# Shaping a minibinder against a Rosoideae RNA ligase/cyclic nucleotide phosphodiesterase family protein

The starting design is a 63-residue minibinder that lays several strands, a loop and a helix against a loop-rich surface of its target, an RNA ligase/cyclic nucleotide phosphodiesterase family protein from Rosoideae. Nothing here has been measured: all structures and effects on binding are computed predictions.

Target sequence, possibly a single domain: MPISPEQEALEAQRDAQEVHRYAVWGIIPDNVLSRIKKVMEGLREEFGGPEVEPHITMVGSCLMTEDEAINTFRGACNAIKQFYCKVDNLETSQFYFQCVSLVIEISEDLRWETLRFAGCMGRPFPCMPHLSLLYGYLTEEEKKRAQEKVLAMDESITDLGFTLSRAALYRVNFADRTQKSWEKILECNLRVN

Starting binder: MEEDYREYRYISPKGKILYIYKYLKNGFYLVKNEDGEIVYDDSDYSFFGNIEDVKEIIAEIEK

A model of the two together, with the target as the first chain:
């Protein structure tokens, strides 16, 4: 199909605009936010690492102009239904952004909505749903202590559940391990039903 | 307790020799320099990120 003059102009403007990396974070609702922040604060007190707003990573990285990111993000939020998140397990890893994290149970609703959200943002697959509690690199002995500390601070955190009803678009910079330069661009409500 | 991985040798845009490890269970990448120091890791990508995405991020980090 031939490209319209309007489509040609949009493509030329897009080619001239600077491209950045964006992420989409599911916003933690107020009814569980303080519990999660308290655990994260306790972990940072013992193990260090940056203070980062609690979130569910829905889209970890997409490369777009800011206009593209804003428009596609708004469109995705209008199309995607809010969904329930249930913690499946507490895990550690060798990876900085998932040093200590809550793994989210992969329900059908969660799988469907996150896959569709990723597709709206131009990614073929979603992130594995997780909620990071600590950022950094720990030894195996430290990881064991971190897991024990989480459960000591909140023994029922592995049974946590909440509805994810809002998302935020962030411009991200993977050279900044503190995430202080990562900027929230906007927030949107997900669809109620 | 080491996860299975595949190792790739890569020369960055600034001429640095880097080692890229792709972990087979989750598809995440870990990048180390010649001294064994971690330069980058992929912990927020989708399961099916590819090595070219990692190389792009390395180039961004080196700028």
């Amino acid at each position: 199909m031939p490209i319209s003059p309007e489509q040609e102009a949009l493509e030329a403007q897009r080619d001239a605009q600077e491209v950045h990396r964006y992420a989409v974070w599911g916003i933690i609702p107020d009814n569980v936010l303080s519990r999660i922040k308290k655990v994260m604060e306790g972990l940072r007190e013992e193990f260090g690492g940056p203070e980062v707003e609690p979130h569910i990573t829905m889209v970890g990285s997409c490369l777009m102009t800011e206009d593209e990111a804003i428009n596609t993000f708004r469109g995705a939020c209008n199309a995607i239904k809010q969904f329930y998140c249930k913690v499946d397990n507490l895990e550690t890893s060798q990876f900085y952004f998932q040093c200590v994290s809550l793994v989210i149970e992969i329900s059908e609703d969660l799988r469907w909505e996150t896959l569709r959200f990723a597709g709206c943002m131009g990614r073929p697959f979603p992130c594995m749903p997780h909620l990071s509690l600590l950022y950094g690199y720990l030894t195996e002995e430290e990881k064991k202590r971190a897991q024990e500390k989480v459960l000591a601070m909140d023994e029922s955190i592995t049974d946590l559940g909440f509805t994810l009803s809002r998302a935020a678009l962030y411009r991200v910079n993977f050279a900044d391990r503190t995430q202080k330069s990562w900027e929230k661009i906007l927030e949107c409500n997900l669809r109620v039903n | 307790m080491e996860e299975d991985y595949r190792e790739y040798r890569y020369i960055s845009p600034k001429g640095k020799i880097l080692y890229i490890y792709k972990y087979l269970k989750n598809g995440f990448y870990l990048v180390k320099n010649e001294d064994g120091e971690i330069v980058y890791d992929d912990s927020d990508y989708s399961f099916f990120g590819n090595i070219e995405d990692v190389k792009e991020i390395i180039a961004e980090i080196e700028k």

The binder's strands gather Tyr23, Phe28 and Leu30 around target Phe95, while binder Asp41 hydrogen-bonds to target Tyr137 and pairs with target Arg177. The following loop reaches target Phe97, Met128 and His130. On the binder's helix, Asp53 forms a salt bridge with target Arg123, Glu56 and Glu60 do so with target Arg21, and Ile57 and Ile61 rest against target Phe174.

Each step mutates the best design so far, called the reference, and is judged against it.

## The acidic helix and the central loop

In step 1, Ile38Asn with Glu60Asp is predicted to make a far looser binder than the starting design. Binder Ile38 originally lies against target Tyr137, and Glu60 pairs with target Arg21. The variant cannot be placed reliably on the target, so any explanation is an inference: asparagine offers less nonpolar surface, and aspartate has a shorter reach.

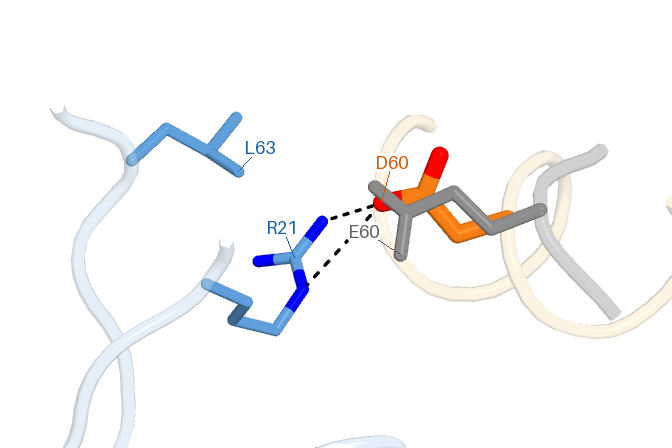
Binder Glu60Asp beside target Arg21 and Leu63, with the old side chain gray, the new one orange and target residues blue. The close-ups each come from a single predicted structure, whose polar contacts are dashed; a bond that most other predictions lack is treated as absent in the text.

The short version for step 2, Ser43Pro, Ser46Ile and Asp53Glu: much worse predicted binding. In the reference, binder Ser43 hydrogen-bonds to the backbone of target Phe97, and Ser46 grazes target Phe125 and Cys127. Proline removes a hydroxyl and isoleucine adds branched bulk, either of which might disturb the loop, but no dependable complex emerges to show how.

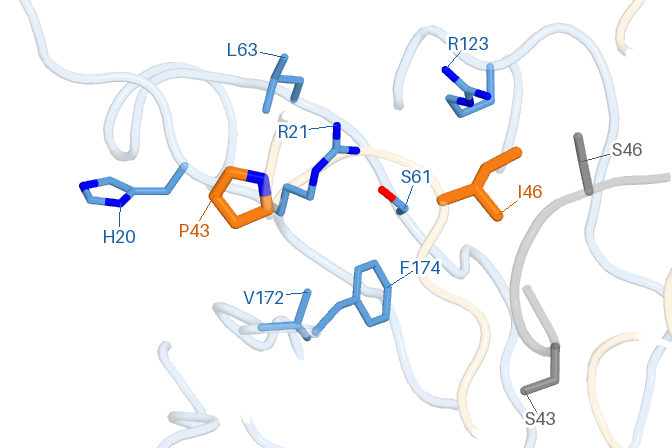
Binder Ser43Pro and Ser46Ile, overlaid on the earlier pose, with target residues including Arg21, Ser61, Arg123 and Phe174.

As a result of Ser46Gly and Asp53Glu in step 3, predicted affinity is gained, and this variant becomes the reference. Binder Glu53 keeps the salt bridge to target Arg123, Gly46 only brushes target Cys127, and Asp44 gives up its packing against target Thr57. These contacts do not explain the gain, though glycine may relax the loop and glutamate may reach the arginine more comfortably.

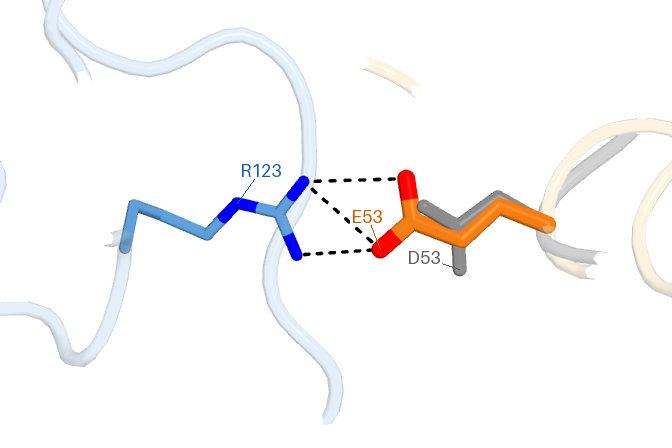
Binder Asp53Glu beside target Arg123.

In step 4, modelled binding strength for the Tyr23Arg, Glu56Asp and Ile57Val variant is far lower than for the reference, and its placement is uncertain. Binder Tyr23 ordinarily covers target Gln94 and Phe95, while Glu56 and Ile57 meet target Arg21. Trading a ring for a charge while shortening the helix side chains plausibly weakens both regions.

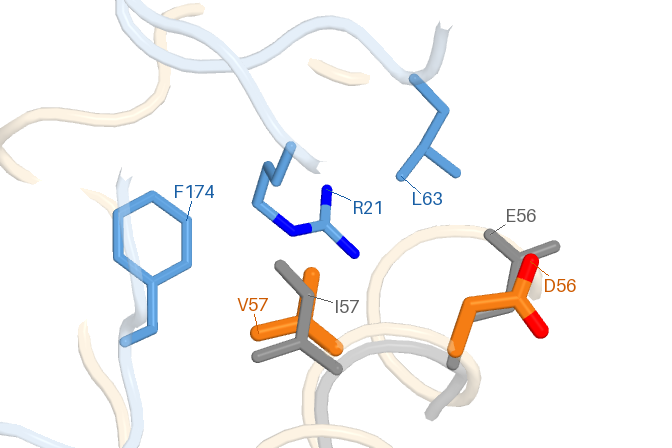
Binder Ile57Val and Glu56Asp with target Arg21, Leu63 and Phe174.

The prediction for step 5, Leu30Met, Tyr45Gln and Gly46Val, is severely impaired binding. In the reference, binder Leu30 touches target Gln94 and Phe95, and Tyr45 lies over target Gly60 and Ser61. The new contacts cannot be read with confidence. Valine allows far fewer backbone conformations than glycine, so strain in the loop is one possibility.

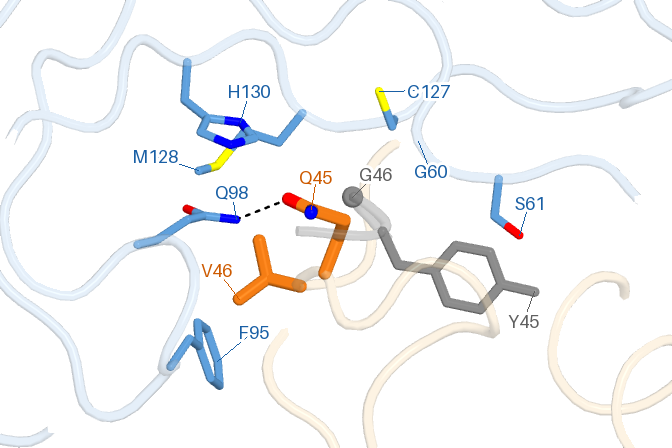
Binder Tyr45Gln and Gly46Val among target residues including Gly60, Ser61, Cys127 and Met128.

Step 6 combines Val39Ser, Tyr40Trp and Glu56Ala, which are expected to loosen binding greatly. Binder Val39 and Tyr40 only skim target Arg177, whereas Glu56 forms a salt bridge with target Arg21 that alanine cannot make. That loss is a natural suspect, although there is no trustworthy pose to confirm it.

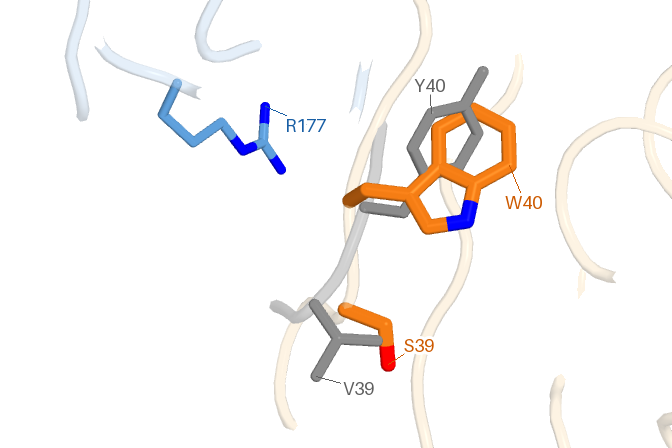
Binder Tyr40Trp and Val39Ser near target Arg177.

In brief, Glu56Ala, Ile57Met and Ile61Thr in step 7 give much worse predicted binding, with no well-defined complex. Besides removing the same acid, they alter the binder isoleucines that cover target Arg21, Phe174 and Ala175. Flexible methionine and smaller, polar threonine may fit this patch less snugly.

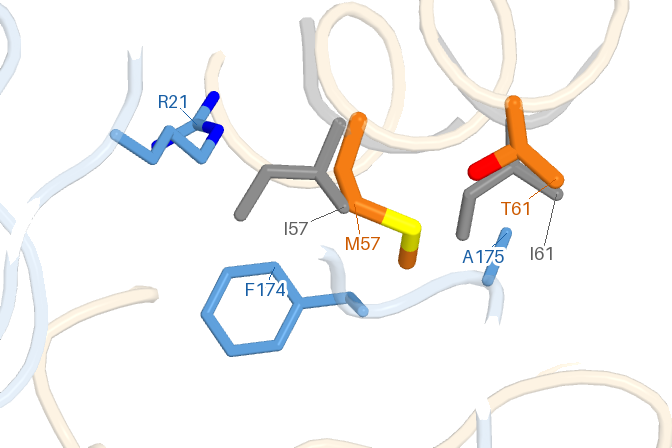
Binder Ile57Met and Ile61Thr with target Arg21, Phe174 and Ala175.

With Phe47Gln, Ile57Glu and Glu60Pro in step 8, a great deal of predicted affinity is lost. In the reference, binder Phe47 leans on target Met128, Ile57 on target Arg21 and Phe174, and Glu60 pairs with that arginine. The variant has no reliable placement, perhaps because nonpolar contacts turn polar while proline removes a charge and disrupts the helix.

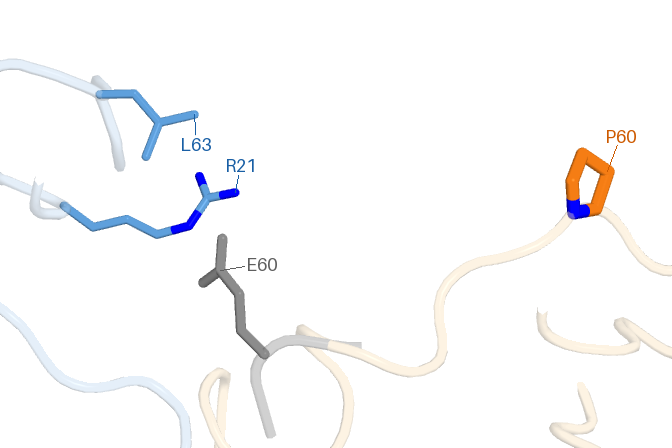
Binder Glu60Pro, overlaid on the earlier pose, near target Arg21 and Leu63.

## The strands and loop around target Phe95 and Phe97

In step 9, computed binding strength for the Tyr23Trp, Phe47Trp and Phe48Leu variant is lower than for the reference. Binder Trp23 still covers target Gln94 and Phe95, but residue 47 moves from target Met128 to His130. Leu48 only grazes target Phe125, where phenylalanine sat against it, and binder Tyr45 leaves target Ser61. The resized side chains appear to seat the loop less well.

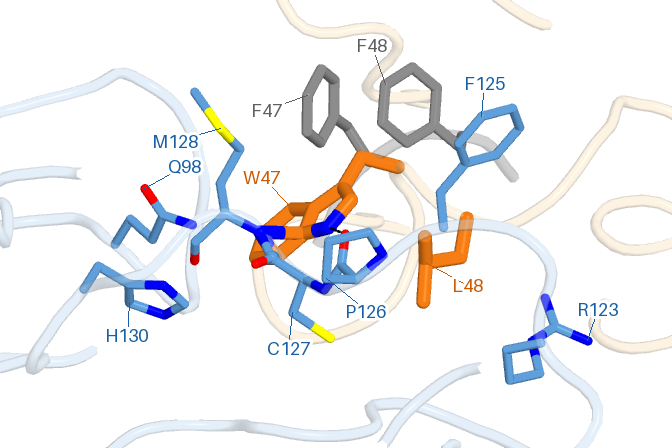
Binder Phe47Trp and Phe48Leu with target residues including Arg123, Phe125, Met128 and His130.

For Asp41Leu, Ser43Ile and Asp44Lys in step 10, the model returns severely impaired binding and no credible pose. The original binder residues form a polar network: Asp41 with target Tyr96, Tyr137 and Arg177, Ser43 with target Phe97 and Gln98, and Asp44 with target Thr57. Hydrocarbon side chains and a reversed charge probably dismantle much of it.

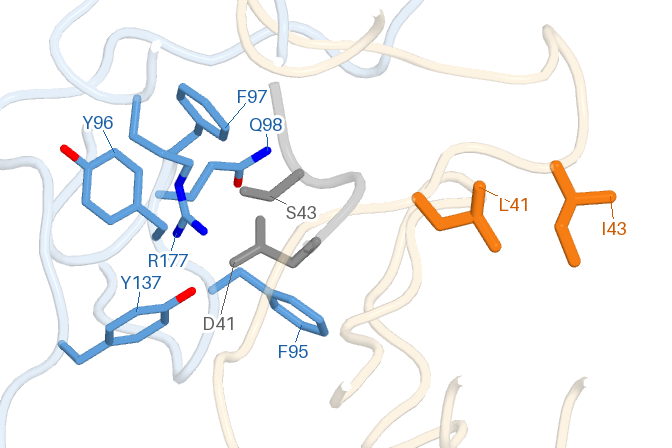
Binder Ser43Ile and Asp41Leu, overlaid on the earlier pose, with target Phe95 through Gln98, Tyr137 and Arg177.

In step 11, Phe28Lys, Ser43Pro and Gly46Asn are predicted to make the binder neither appreciably tighter nor looser, so the reference stands. Binder Lys28 stays against target Phe95 and now hydrogen-bonds to target Gln98. Pro43 loses serine's hydrogen bond to target Phe97 but nestles against that residue and target Phe174, while Asn46 makes only glancing contacts. Gains and losses seem to cancel, and proline at 43, also present in step 2, is tolerated in this setting.

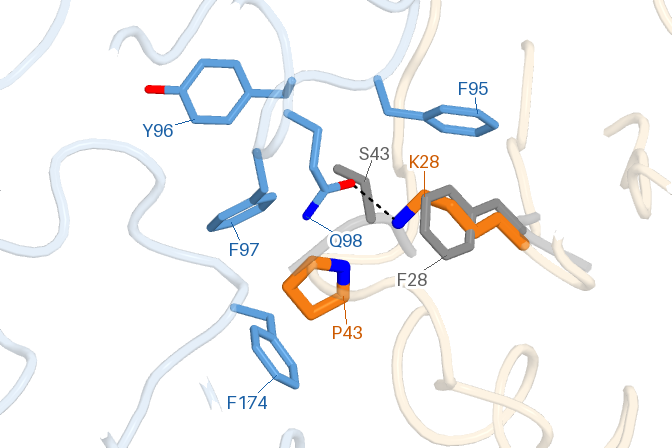
Binder Ser43Pro and Phe28Lys with target Phe95 through Gln98 and Phe174.

The short version for step 12, Tyr23Phe with Gly49Gln: worse predicted binding. Binder Phe23 retains the contacts with target Gln94 and Phe95, Gln49 newly reaches target Pro124, and Tyr45 slips off target Ser61. The missing hydroxyl or a shifted loop could matter, but the contacts offer no clear cause.

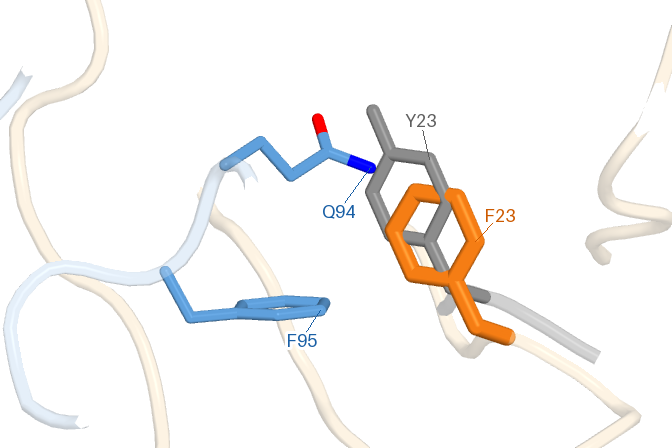
Binder Tyr23Phe beside target Gln94 and Phe95.

As a result of Phe28Gln, Asp41Arg and Ile57Leu in step 13, predicted affinity falls steeply, leaving the binder's position unresolved. Binder Asp41 normally pairs with target Arg177, so an arginine here may be repelled. Losing the Phe28 ring beside target Phe95 and reshaping Ile57 against target Phe174 could add to the cost.

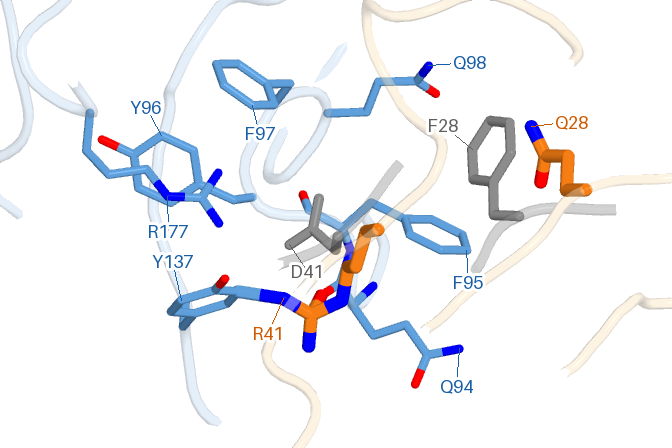
Binder Asp41Arg and Phe28Gln with target Gln94 through Gln98, Tyr137 and Arg177.

## The surface around target Phe174, Arg21 and Arg123

In step 14, modelled binding strength for the Tyr45Ala, Glu53Gln and Glu60Lys variant is far below that of the reference. The binder loses its ring over target Gly60 and Ser61 and its charge opposite target Arg123, and it reverses a charge facing target Arg21. No convincing complex results, consistent with this basic surface preferring acids.

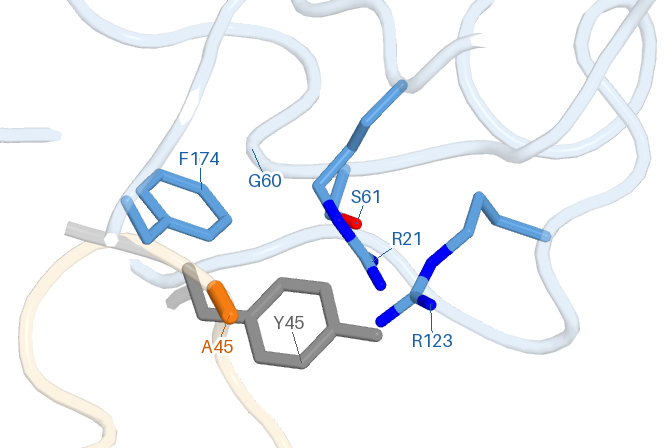
Binder Tyr45Ala with target Arg21, Gly60, Ser61, Arg123 and Phe174.

The prediction for step 15, Leu30Met, Tyr40Val and Asp42Leu, is improved binding, and all three mutations are carried forward. Binder Asp42 has no steady partner, but leucine there settles against target Phe174. Met30 keeps target Phe95 while leaving Gln94, and Val40 drops tyrosine's faint contact with target Arg177. The pose shifts, taking binder Phe47 from target Met128 to Gly60. Burying leucine against an aromatic ring is a plausible source of the gain, though it is not tested alone.

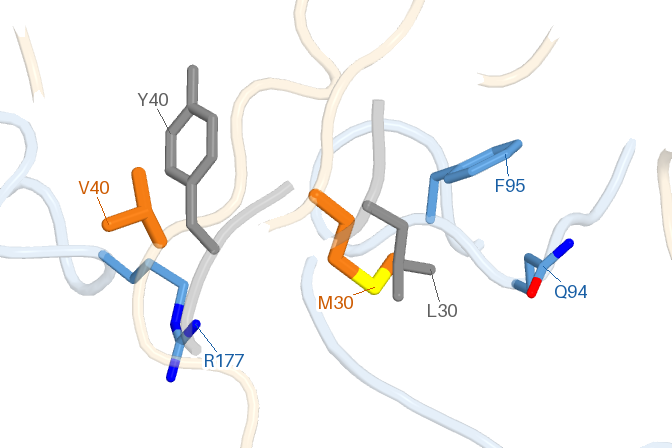
Binder Leu30Met and Tyr40Val with target Gln94, Phe95 and Arg177.

In step 16, Tyr45Gln, Phe48Ala and Gly49Gln are expected to make a tighter binder, which becomes the reference. Where binder Tyr45 touches target Gln98 and Met128, Gln45 fits against target Cys127, Met128 and His130 and hydrogen-bonds to the Met128 backbone. Phe48 by now only skims target Arg123, so alanine sacrifices little contact, and Gln49 extends along target Arg123 and Pro124. Elsewhere, binder Glu3 gains target Gln94 and Val40 gains target Phe174, while Met30 leaves target Phe95. Both glutamines appear in earlier rejected variants, suggesting that accompanying mutations or the pose matter.

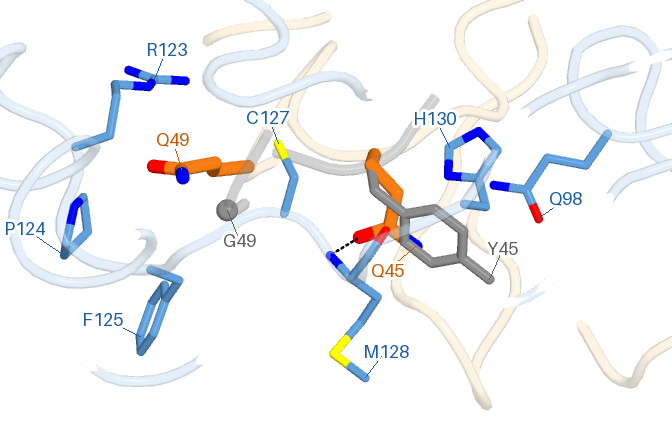
Binder Tyr45Gln and Gly49Gln with target residues including Arg123, Pro124, Cys127, Met128 and His130.

In short, Leu42Val with Glu53Asp in step 17 gives much worse predicted binding. Binder Val42 falls short of target Phe174, and Glu3 loses its hold on target Gln94 and Phe95. Because Asp53 preserves the salt bridge to target Arg123, the lost leucine contact is the likelier cause, although the shorter acid may contribute.

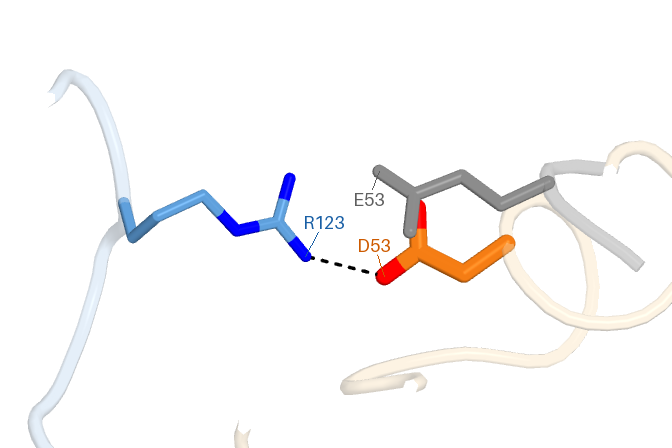
Binder Glu53Asp beside target Arg123.

As a result of Val40Phe and Glu60Tyr in step 18, much predicted affinity is lost. Neither new ring finds a steady partner: binder residue 40 leaves target Phe174, and residue 60 forfeits its packing and salt bridge with target Arg21. Added bulk apparently cannot substitute for fit and charge.

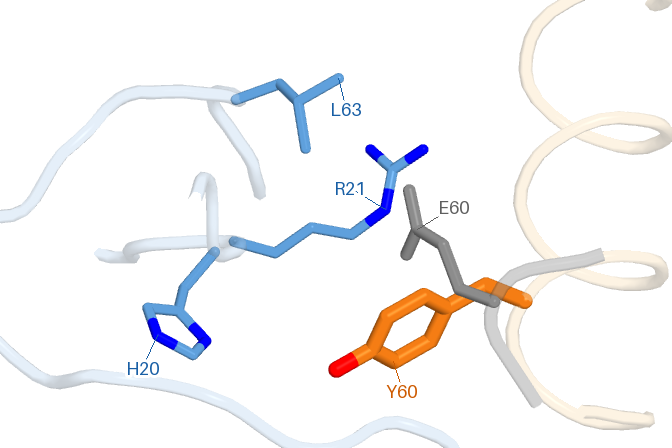
Binder Glu60Tyr with target His20, Arg21 and Leu63.

## The whole interface

The best design is that of step 16, which carries Leu30Met, Tyr40Val, Asp42Leu, Tyr45Gln, Ser46Gly, Phe48Ala, Gly49Gln and Asp53Glu. It is predicted to bind far better than the starting design, and its interface is modelled with confidence.

Final binder: MEEDYREYRYISPKGKILYIYKYLKNGFYMVKNEDGEIVVDLSDQGFAQNIEEVKEIIAEIEK

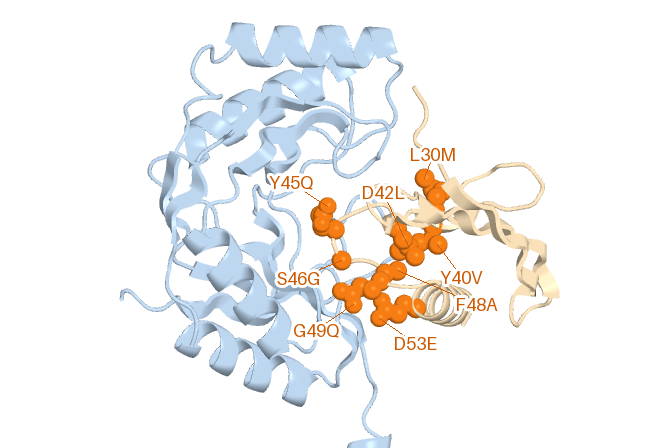
The final complex, with the target pale blue, the binder pale orange and side chains that differ from the start as orange spheres.

Every step changes several residues, so preferences at individual positions are inferences. The predictions favor nonpolar cover for the target's aromatic rings. Binder Tyr23 and Phe28 serve target Phe95, while Val40, Leu42, Phe47, Ile57 and Ile61 surround target Phe174, with Phe47 also reaching target Phe97 and Trp182. Position 42 seems to need leucine's length.

They also favor acids opposite the target's arginines: binder Glu53 for target Arg123, and binder Glu56 and Glu60 for target Arg21. In and beside the central loop, the preferred design keeps Asp41 and Asp44 as hydrogen-bond partners for target Tyr137 and Gln98, and places glutamines at 45 and 49 along the target's loop from Arg123 to Met128. Binder Gly46 forms a backbone hydrogen bond with target Ser61.

The predictions argue against removing or reversing the binder's acids at 41, 44, 53, 56 and 60, shortening the helix glutamates, or replacing the helix isoleucines. They also disfavor proline in the helix, a large ring at 40, and branched valine or isoleucine at 46.